Q: The target is a GntR family transcriptional regulator from Pseudomonadota.

Target sequence: MRVRVLDAQPVLAEHIWLPLTRFRALLDINLDQEGQLLYPIYEKACGQVVAYAEETLTAESVDEVHAGLLQVPVDSPVMVIERLARDCAGTPLEWRCSRGAAELFRYHVDIR

Starting minibinder sequence: SEIKFVFKNGKPAFVDEDGNIEDMIVITIIRPNGKTFIFIFVFEYEYEGDKVTKNVSVKIQADDLEEANKLLPLVEKELFK

The predicted pose of the binder on its target:
């Protein structure tokens, strides 16, 4: 069996952590629809609106589990993006950790 | 304010105003072009003497459900190690 790896796009592996009380409605929602974005679902189904987030970008050598998920050799360099999303009151709504092969990753900012 | 986000034993946790860890939903997504399959699991573990329930929604992109099911043990290993 083989997981398909896209030649032209980075492969990401994300783990998204949500508090159950505010997001309980997600248990009853089918999330496998094409083109479906999570933040609109948070608002529509759970009444939770992401207002801002903080991201931390780091690099690491990939562990065995993520090497399998990303289909890269163990210890390959990966970029790690950690995000804490909050509502307008500053209440934490979502912790997210995304990993992708470093060779396919590009970080671009315009600082003024 | 009422809820805080912290790391407990290296794992994400949301803590209410009384200091109790909330139950959580975990969604795991692998992002390539392809069909997306979602699996939701509910697991219970003990943490610092408390029972904590984790709900896990796994979003896997693969050609079909059979391939998605083969990836699931890797995600489970990460989440419940």
């Amino acid at each position: 069996m083989r997981v398909r790896v896209l030649d032209a796009q980075p492969v990401l592996a994300e783990h998204i952590w949500l508090p159950l009380t505010r997001f309980r409605a997600l248990l009853d929602i089918n999330l496998d629809q094409e083109g479906q974005l999570l933040y609109p679902i948070y608002e529509k189904a759970c009444g939770q609106v992401v207002a801002y987030a903080e991201e931390t970008l780091t690099a690491e050598s990939v562990d065995e589990v993520h090497a399998g998920l990303l289909q890269v050799p163990v210890d390959s360099p990966v970029m790690v993006i950690e995000r804490l999303a909050r509502d307008c009151a500053g209440t934490p709504l979502e912790w997210r950790c995304s990993r992708g092969a470093a060779e396919l990753f590009r970080y671009h900012v315009d600082i003024r | 304010s009422e809820i805080k986000f912290v790391f407990k034993n290296g794992k994400p946790a949301f803590v209410d105003e009384d200091g109790n860890i909330e139950d959580m939903i975990v969604i795991t997504i692998i992002r390539p072009n392809g069909k997306t399959f979602i699996f939701i699991f509910v697991f219970e573990y003990e943490y610092e003497g408390d029972k904590v329930t984790k709900n896990v929604s796994v979003k896997i992109q693969a050609d079909d459900l059979e391939e998605a099911n083969k990836l699931l043990p890797l995600v489970e290993k990460e989440l419940f190690k």

A: All structures and outcomes discussed here are computed predictions, plausible but not confirmed by measurement.

Q: Is I38L/N55Q a predicted upgrade over the starting design for binding?

A: No, it's a sideways move. Binder I38 has no stable contact, whereas L38 rests against target L27. Binder N55 brushes target L20, and Q55 loses that touch. Binder K35 and K59 also reach the target, but the extra contacts bring no clear benefit, so the starting design stays.

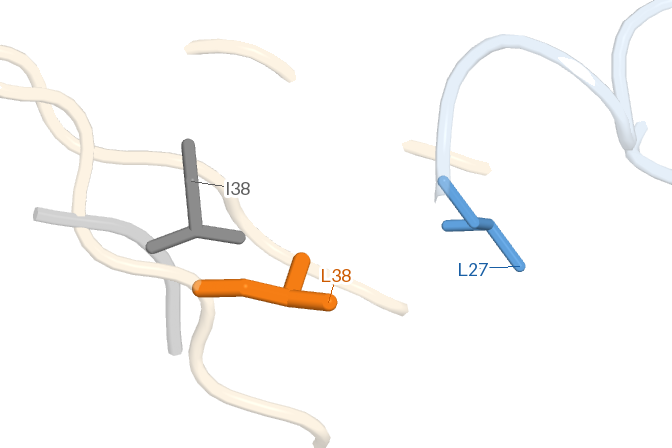
I38L beside target L27, with the old binder laid onto the new pose, the old side chain gray, the new one orange and the target residue blue. Throughout, dashed lines are the polar contacts of just the one model drawn; the text counts only contacts that most of the models share.

Q: Is the expected effect of F14L/I38M on affinity positive, negative, or null?

A: Negative. F14, on the binder's second strand, nestles among target W17, L18, P19, P92, L93 and E94. Leucine keeps only P19, while binder M38 just grazes target L27. Leucine is probably too small to fill the aromatic ring's place, though the two mutations aren't separated.

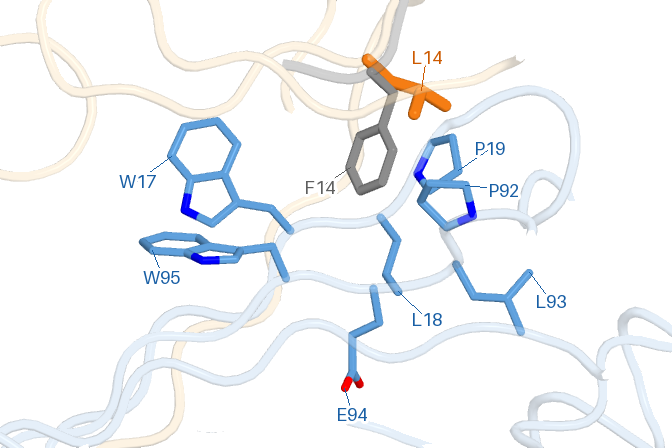
F14L among target W17, L18, P19 and P92 to W95.

Q: Predicted gain, loss or no change from E48D?

A: No change. This position on the binder's fourth strand has no lasting target contact with either side chain, and the charge stays the same. Binder I3 picks up target T91, to no evident advantage.

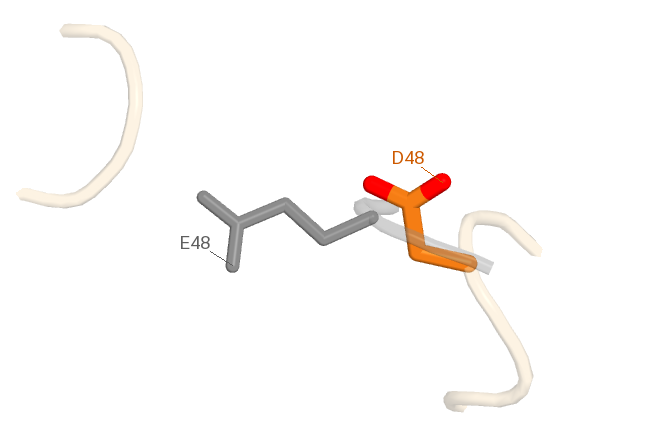
E48D, with no target residue near enough to draw.

Q: Does F7M/N55D upgrade the modelled binding?

A: No, it comes out about level. On the binder's first strand, M7 lies against target W95 as F7 does, suggesting that a flexible hydrophobic chain can stand in for the ring. Binder D55 gives up only a faint touch on target L20.

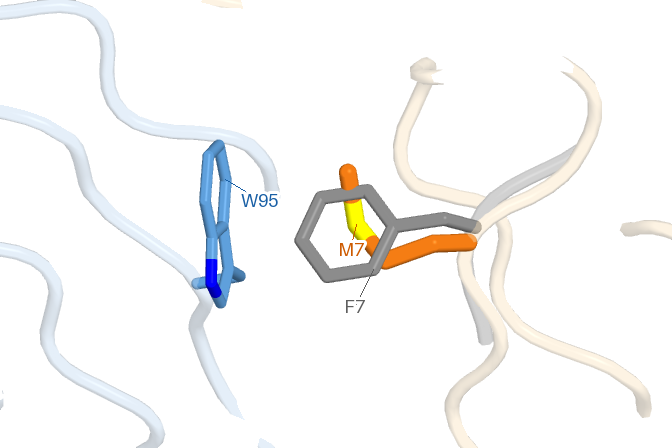
F7M next to target W95.

Q: What effect is F14N predicted to have on affinity?

A: A strongly negative one. The binder can no longer be placed reliably on the target, so there are no new contacts to interpret. A small polar amide is presumably a poor substitute for a ring that spans target W17, P19 and P92. As a lone mutation, it shows how much depends on binder F14.

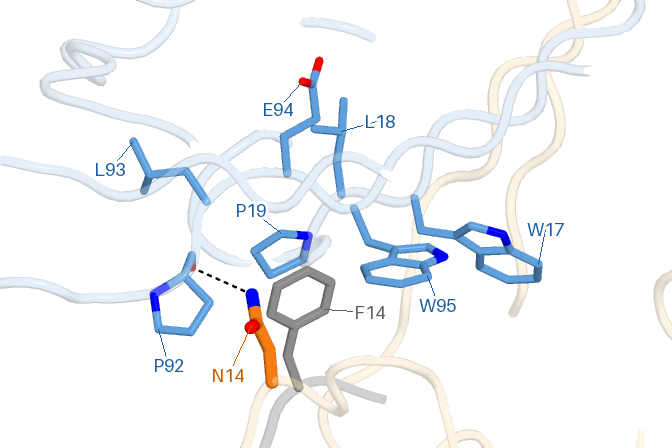
F14N with target W17 to P19 and P92 to W95.

Q: Gain, loss or no change in computed binding from K77P?

A: A large loss. K77, in the binder's helix, leans on target V65, and proline doesn't keep that contact. Nearby, binder L74 loses target G68, and binder E78 loses target H66. Proline lacks the backbone hydrogen bond donor a helix needs, so it may distort this whole stretch.

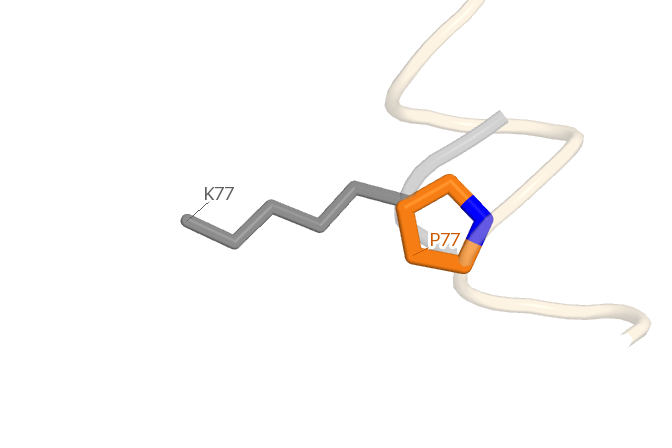
K77P, with the old binder laid onto the new pose and no target residue close enough to show.

Q: Is E78K an expected upgrade over the best design so far?

A: No, it's a steep downgrade. Binder E78 touches target H15 and H66 and lies near the like charge of target D63. Lysine makes a salt bridge with D63 and touches target V65, but the binder shifts: its L74 leaves target G68 and L69, and its K77 leaves V65. The charge pair apparently doesn't compensate for unseating the helix.

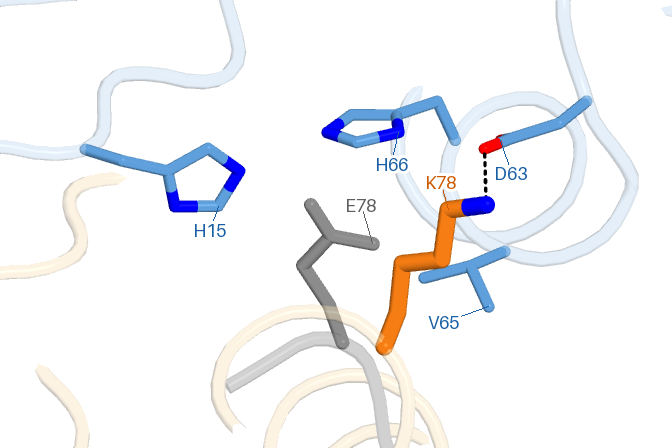
E78K with target H15, D63, V65 and H66.

Q: Is the modelled effect of F14E/K70S positive, negative, or null?

A: Strongly negative. In a shifted pose, binder E14 forms a salt bridge with target R22 but retains only target P19 from the ring's contacts. Binder position 70 has no stable contact before or after. The likely cost is putting a charge where a broad nonpolar surface fits.

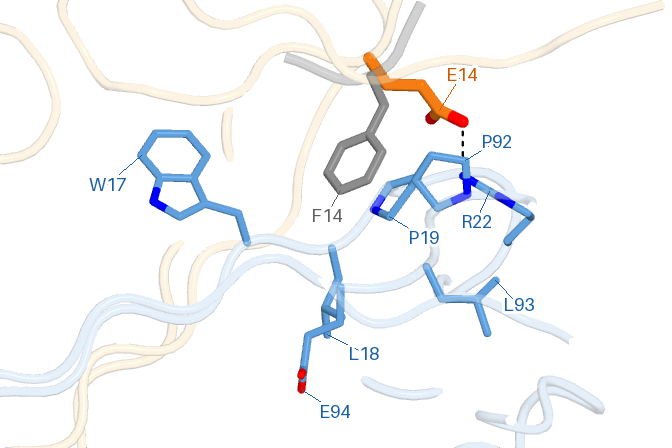
F14E with target W17 to P19, R22 and P92 to E94.

Q: Do the predictions show a gain, a loss or no change from F7I/I30E?

A: A large loss. In the starting design, binder F7 covers target W95 and binder I30 meets target L69; after the mutations, no trustworthy arrangement emerges. A carboxylate beside leucine could be costly, as could a branched side chain against W95, and the blame can't be divided.

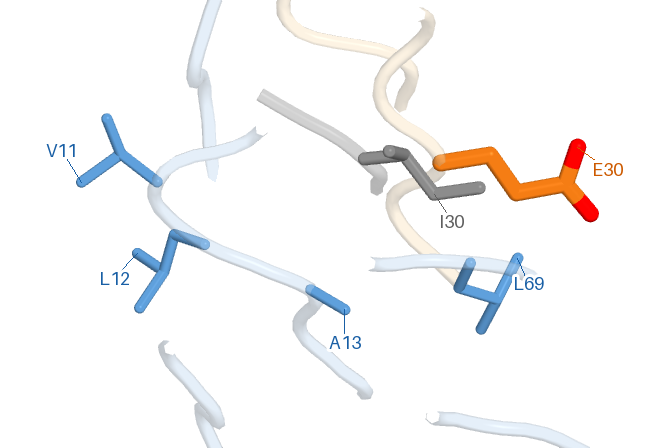
I30E near target V11, L12, A13 and L69.

Q: Is K54S/E78A a predicted upgrade for binding?

A: Yes, a large one, and both mutations carry forward in the best design so far. Binder position 54 makes no stable contact either way. Binder A78 removes the negative charge near target D63 and sits lightly against target H15, V65, H66 and L69. Since lysine fares badly here, a small neutral side chain may suit this spot better than a long one of either charge, although E78A isn't tested alone.

The pose also shifts, changing how the binder pairs with the target's strand. Binder E22 replaces D23 as the backbone partner of target L20, and binder M24 leaves target W17 and hydrogen bonds to the backbone of target L18.

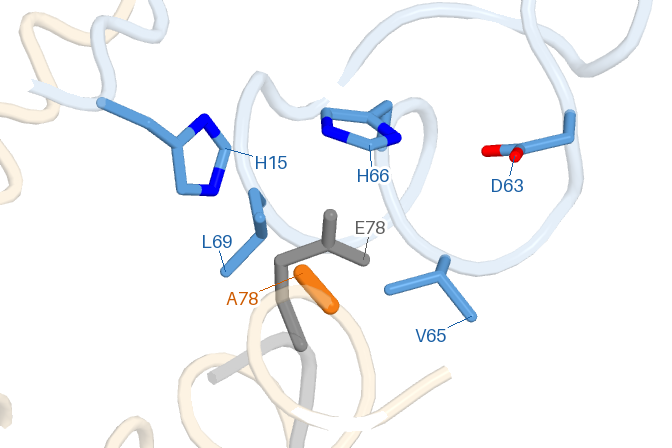
E78A with target H15, D63, V65, H66 and L69.

Q: On that background, is the computed effect of F14Y/V75A positive, negative, or null?

A: Strongly negative. Binder Y14 touches target P19 and P92 and hydrogen bonds to the P92 backbone, but loses target W17, L18, L93 and E94 as the pose moves. Binder position 75 stays in light contact with target L69, with alanine also brushing H15. The added hydroxyl may keep the ring from seating fully, though V75A could contribute.

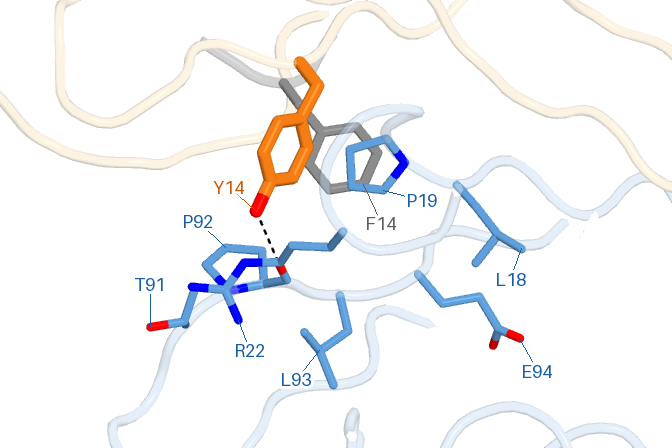
F14Y with target L18, P19, R22 and T91 to E94.

Q: Expected gain, loss or no change from M24L/T28E?

A: A large loss. Both lie on the binder's third strand. In the best design so far, M24 reaches target L18, L20, R24, L26 and L27, whereas leucine meets only target W17 in a shifted pose. Binder T28 pairs with the backbone of target E14, while E28 instead touches and hydrogen bonds to target H15. Either mutation might upset the strand's alignment.

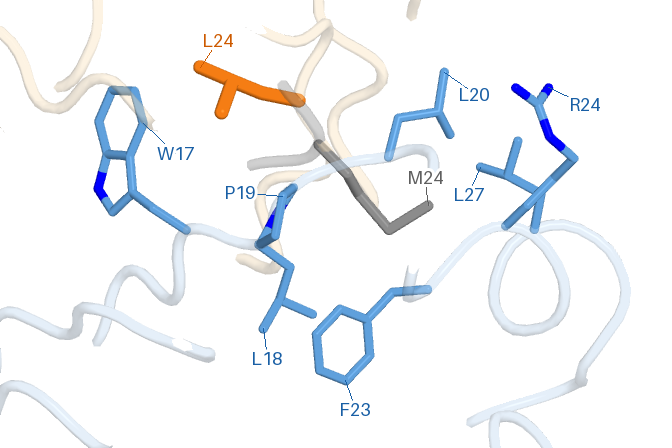
M24L with target W17 to L20, F23, R24 and L27.

Q: Is L79I an upgrade in the model?

A: No, it's a major downgrade. Both side chains reach target W17 from the binder's helix, but the pose shifts, returning binder D23 to target L20 and binder M24 to target W17. Isoleucine branches close to the backbone and suits helices less well, which may matter; the contacts alone don't explain so large a drop.

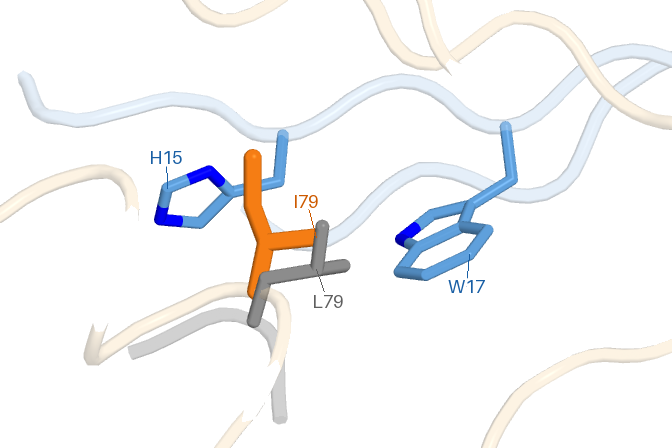
L79I beside target H15 and W17.

Q: Is the predicted effect of M24I/N69K on affinity positive, negative, or null?

A: Strongly negative. Binder I24 only skims target W17, L18 and L20, without methionine's backbone bond to L18 or its reach to L26 and L27. Binder position 69 has no stable contact in either form. The shorter, branched side chain at 24 is the likelier cause, and a new salt bridge from binder E22 to target R22 doesn't rescue the shifted pose.

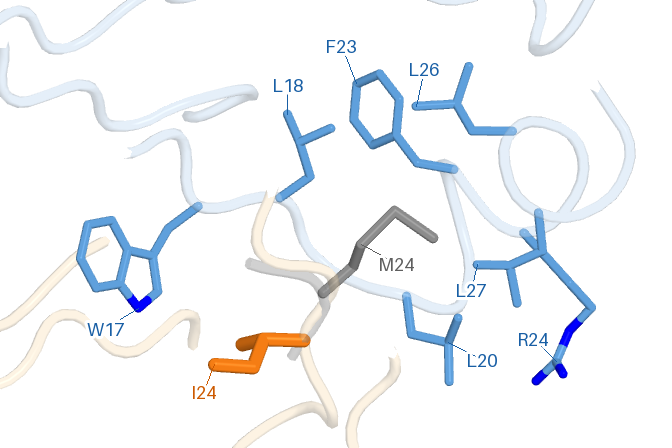
M24I with target W17, L18, L20, F23, R24, L26 and L27.

Q: Gain, loss or no change in modelled binding from V42I?

A: No change. From the binder's fourth strand, valine and isoleucine both contact target L20 and L27. This hydrophobic patch seems to accept the extra carbon without rewarding it, and V42 stays.

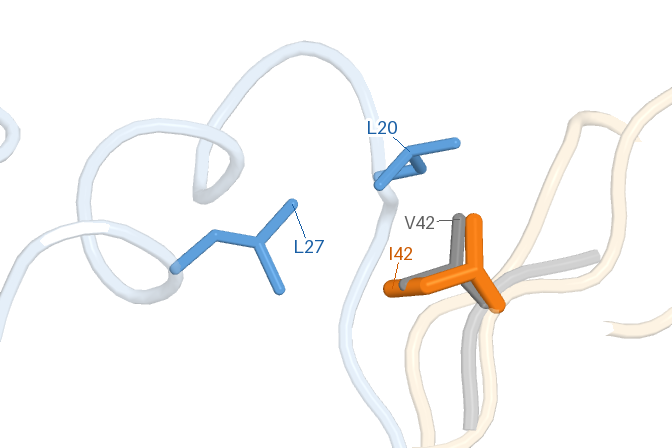
V42I against target L20 and L27.

Q: Is P12D expected to improve on the best design so far?

A: No, it's a large downgrade. P12, on the binder's second strand, fits against target W17 and W95, and aspartate holds neither. Binder F5 also loses target L84 and W95. Proline's nonpolar ring probably complements the tryptophans in a way that a charged, water-seeking group cannot.

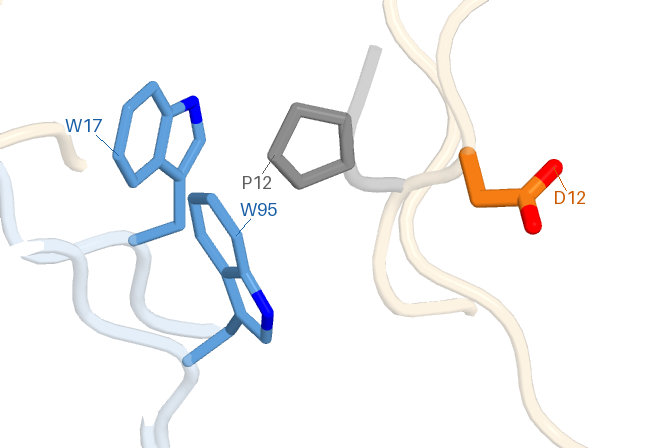
P12D with target W17 and W95.

Q: Which way does I29K/L71F move the computed affinity, if at all?

A: Sharply down. I29, on the binder's third strand, contacts target A13 and L69. In the shifted pose, lysine instead lies against target I16 and pairs with the backbone of target E14. In the binder's helix, F71 loses leucine's slight touch on target L69. Poorer hydrophobic contact around L69 is a plausible cause, with either mutation responsible.

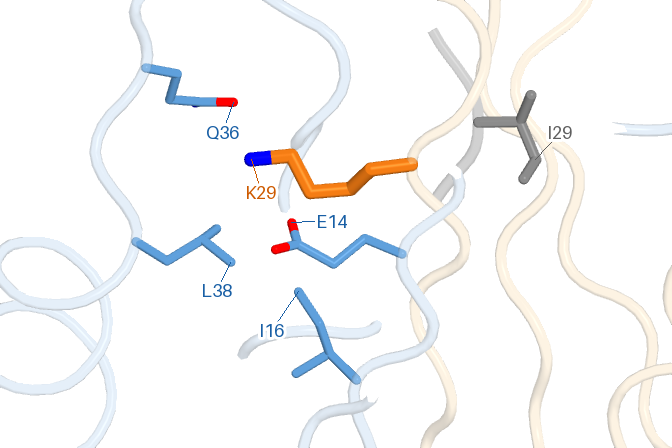
I29K with target E14, I16, Q36 and L38, the old binder laid onto the new pose.

Q: Predicted gain, loss or no change from I25V?

A: No change. In this pose, binder I25 on the third strand lies against target W17, and valine does the same. Both are branched hydrophobic residues well suited to a strand, which may explain the tolerance. I25 is kept.

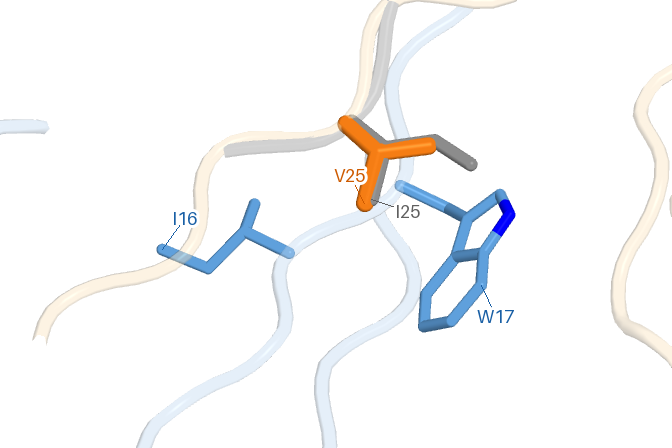
I25V beside target I16 and W17.

Q: Is I3M a predicted upgrade over the best design so far for binding?

A: Yes, it's an upgrade, and it is kept. In a loop near the binder's start, I3 touches target R22, whereas M3 settles on target P19, perhaps a better nonpolar partner for a flexible side chain. Binder D23 again pairs with target L20, and binder M24 returns to target W17. That rearrangement also accompanies the loss with L79I, so it can't by itself explain the gain.

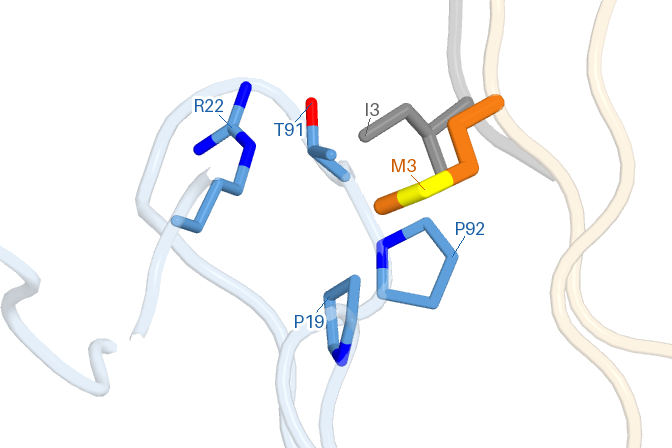
I3M with target P19, R22, T91 and P92.

Q: Which design is best overall?

A: The one carrying I3M/K54S/E78A, which has a confidently modelled interface and is predicted to bind far better than the start.

Final sequence: SEMKFVFKNGKPAFVDEDGNIEDMIVITIIRPNGKTFIFIFVFEYEYEGDKVTSNVSVKIQADDLEEANKLLPLVEKALFK

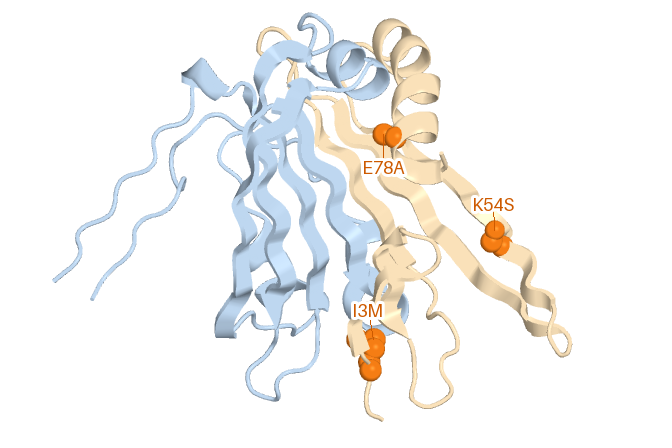
The whole final complex, with the target pale blue, the binder pale orange and the side chains changed by I3M/K54S/E78A as orange spheres.

Q: What does this target want from a binder?

A: The predictions favor a strand that pairs with the target's backbone, flanked by hydrophobic side chains. In the final design, binder D23, I25, I27, I29 and R31 hydrogen bond through their backbones to target L20, L18, I16, E14 and L12, respectively.

Around target W17, P19, P92 and W95, they favor phenylalanine at binder position 14, proline at 12 and methionine at 3, supported by F5 and F7. Elsewhere, binder I25 and V42 cover target L27, binder I30 and L74 cover target L69, and binder M24 and L79 meet target W17. A small neutral residue appears best at binder position 78, though that evidence comes paired with K54S. Similar hydrophobic replacements are tolerated at binder positions 7, 25, 38 and 42, without benefit.

The predictions argue against smaller or more polar residues at binder position 14, aspartate at 12, proline at 77, lysine at 78 and isoleucine at 79. Less certainly, because the mutations come in pairs, they disfavor replacing M24 or putting charges at 29 and 30. A new salt bridge or hydrogen bond is not expected to help when it comes at the cost of the hydrophobic fit.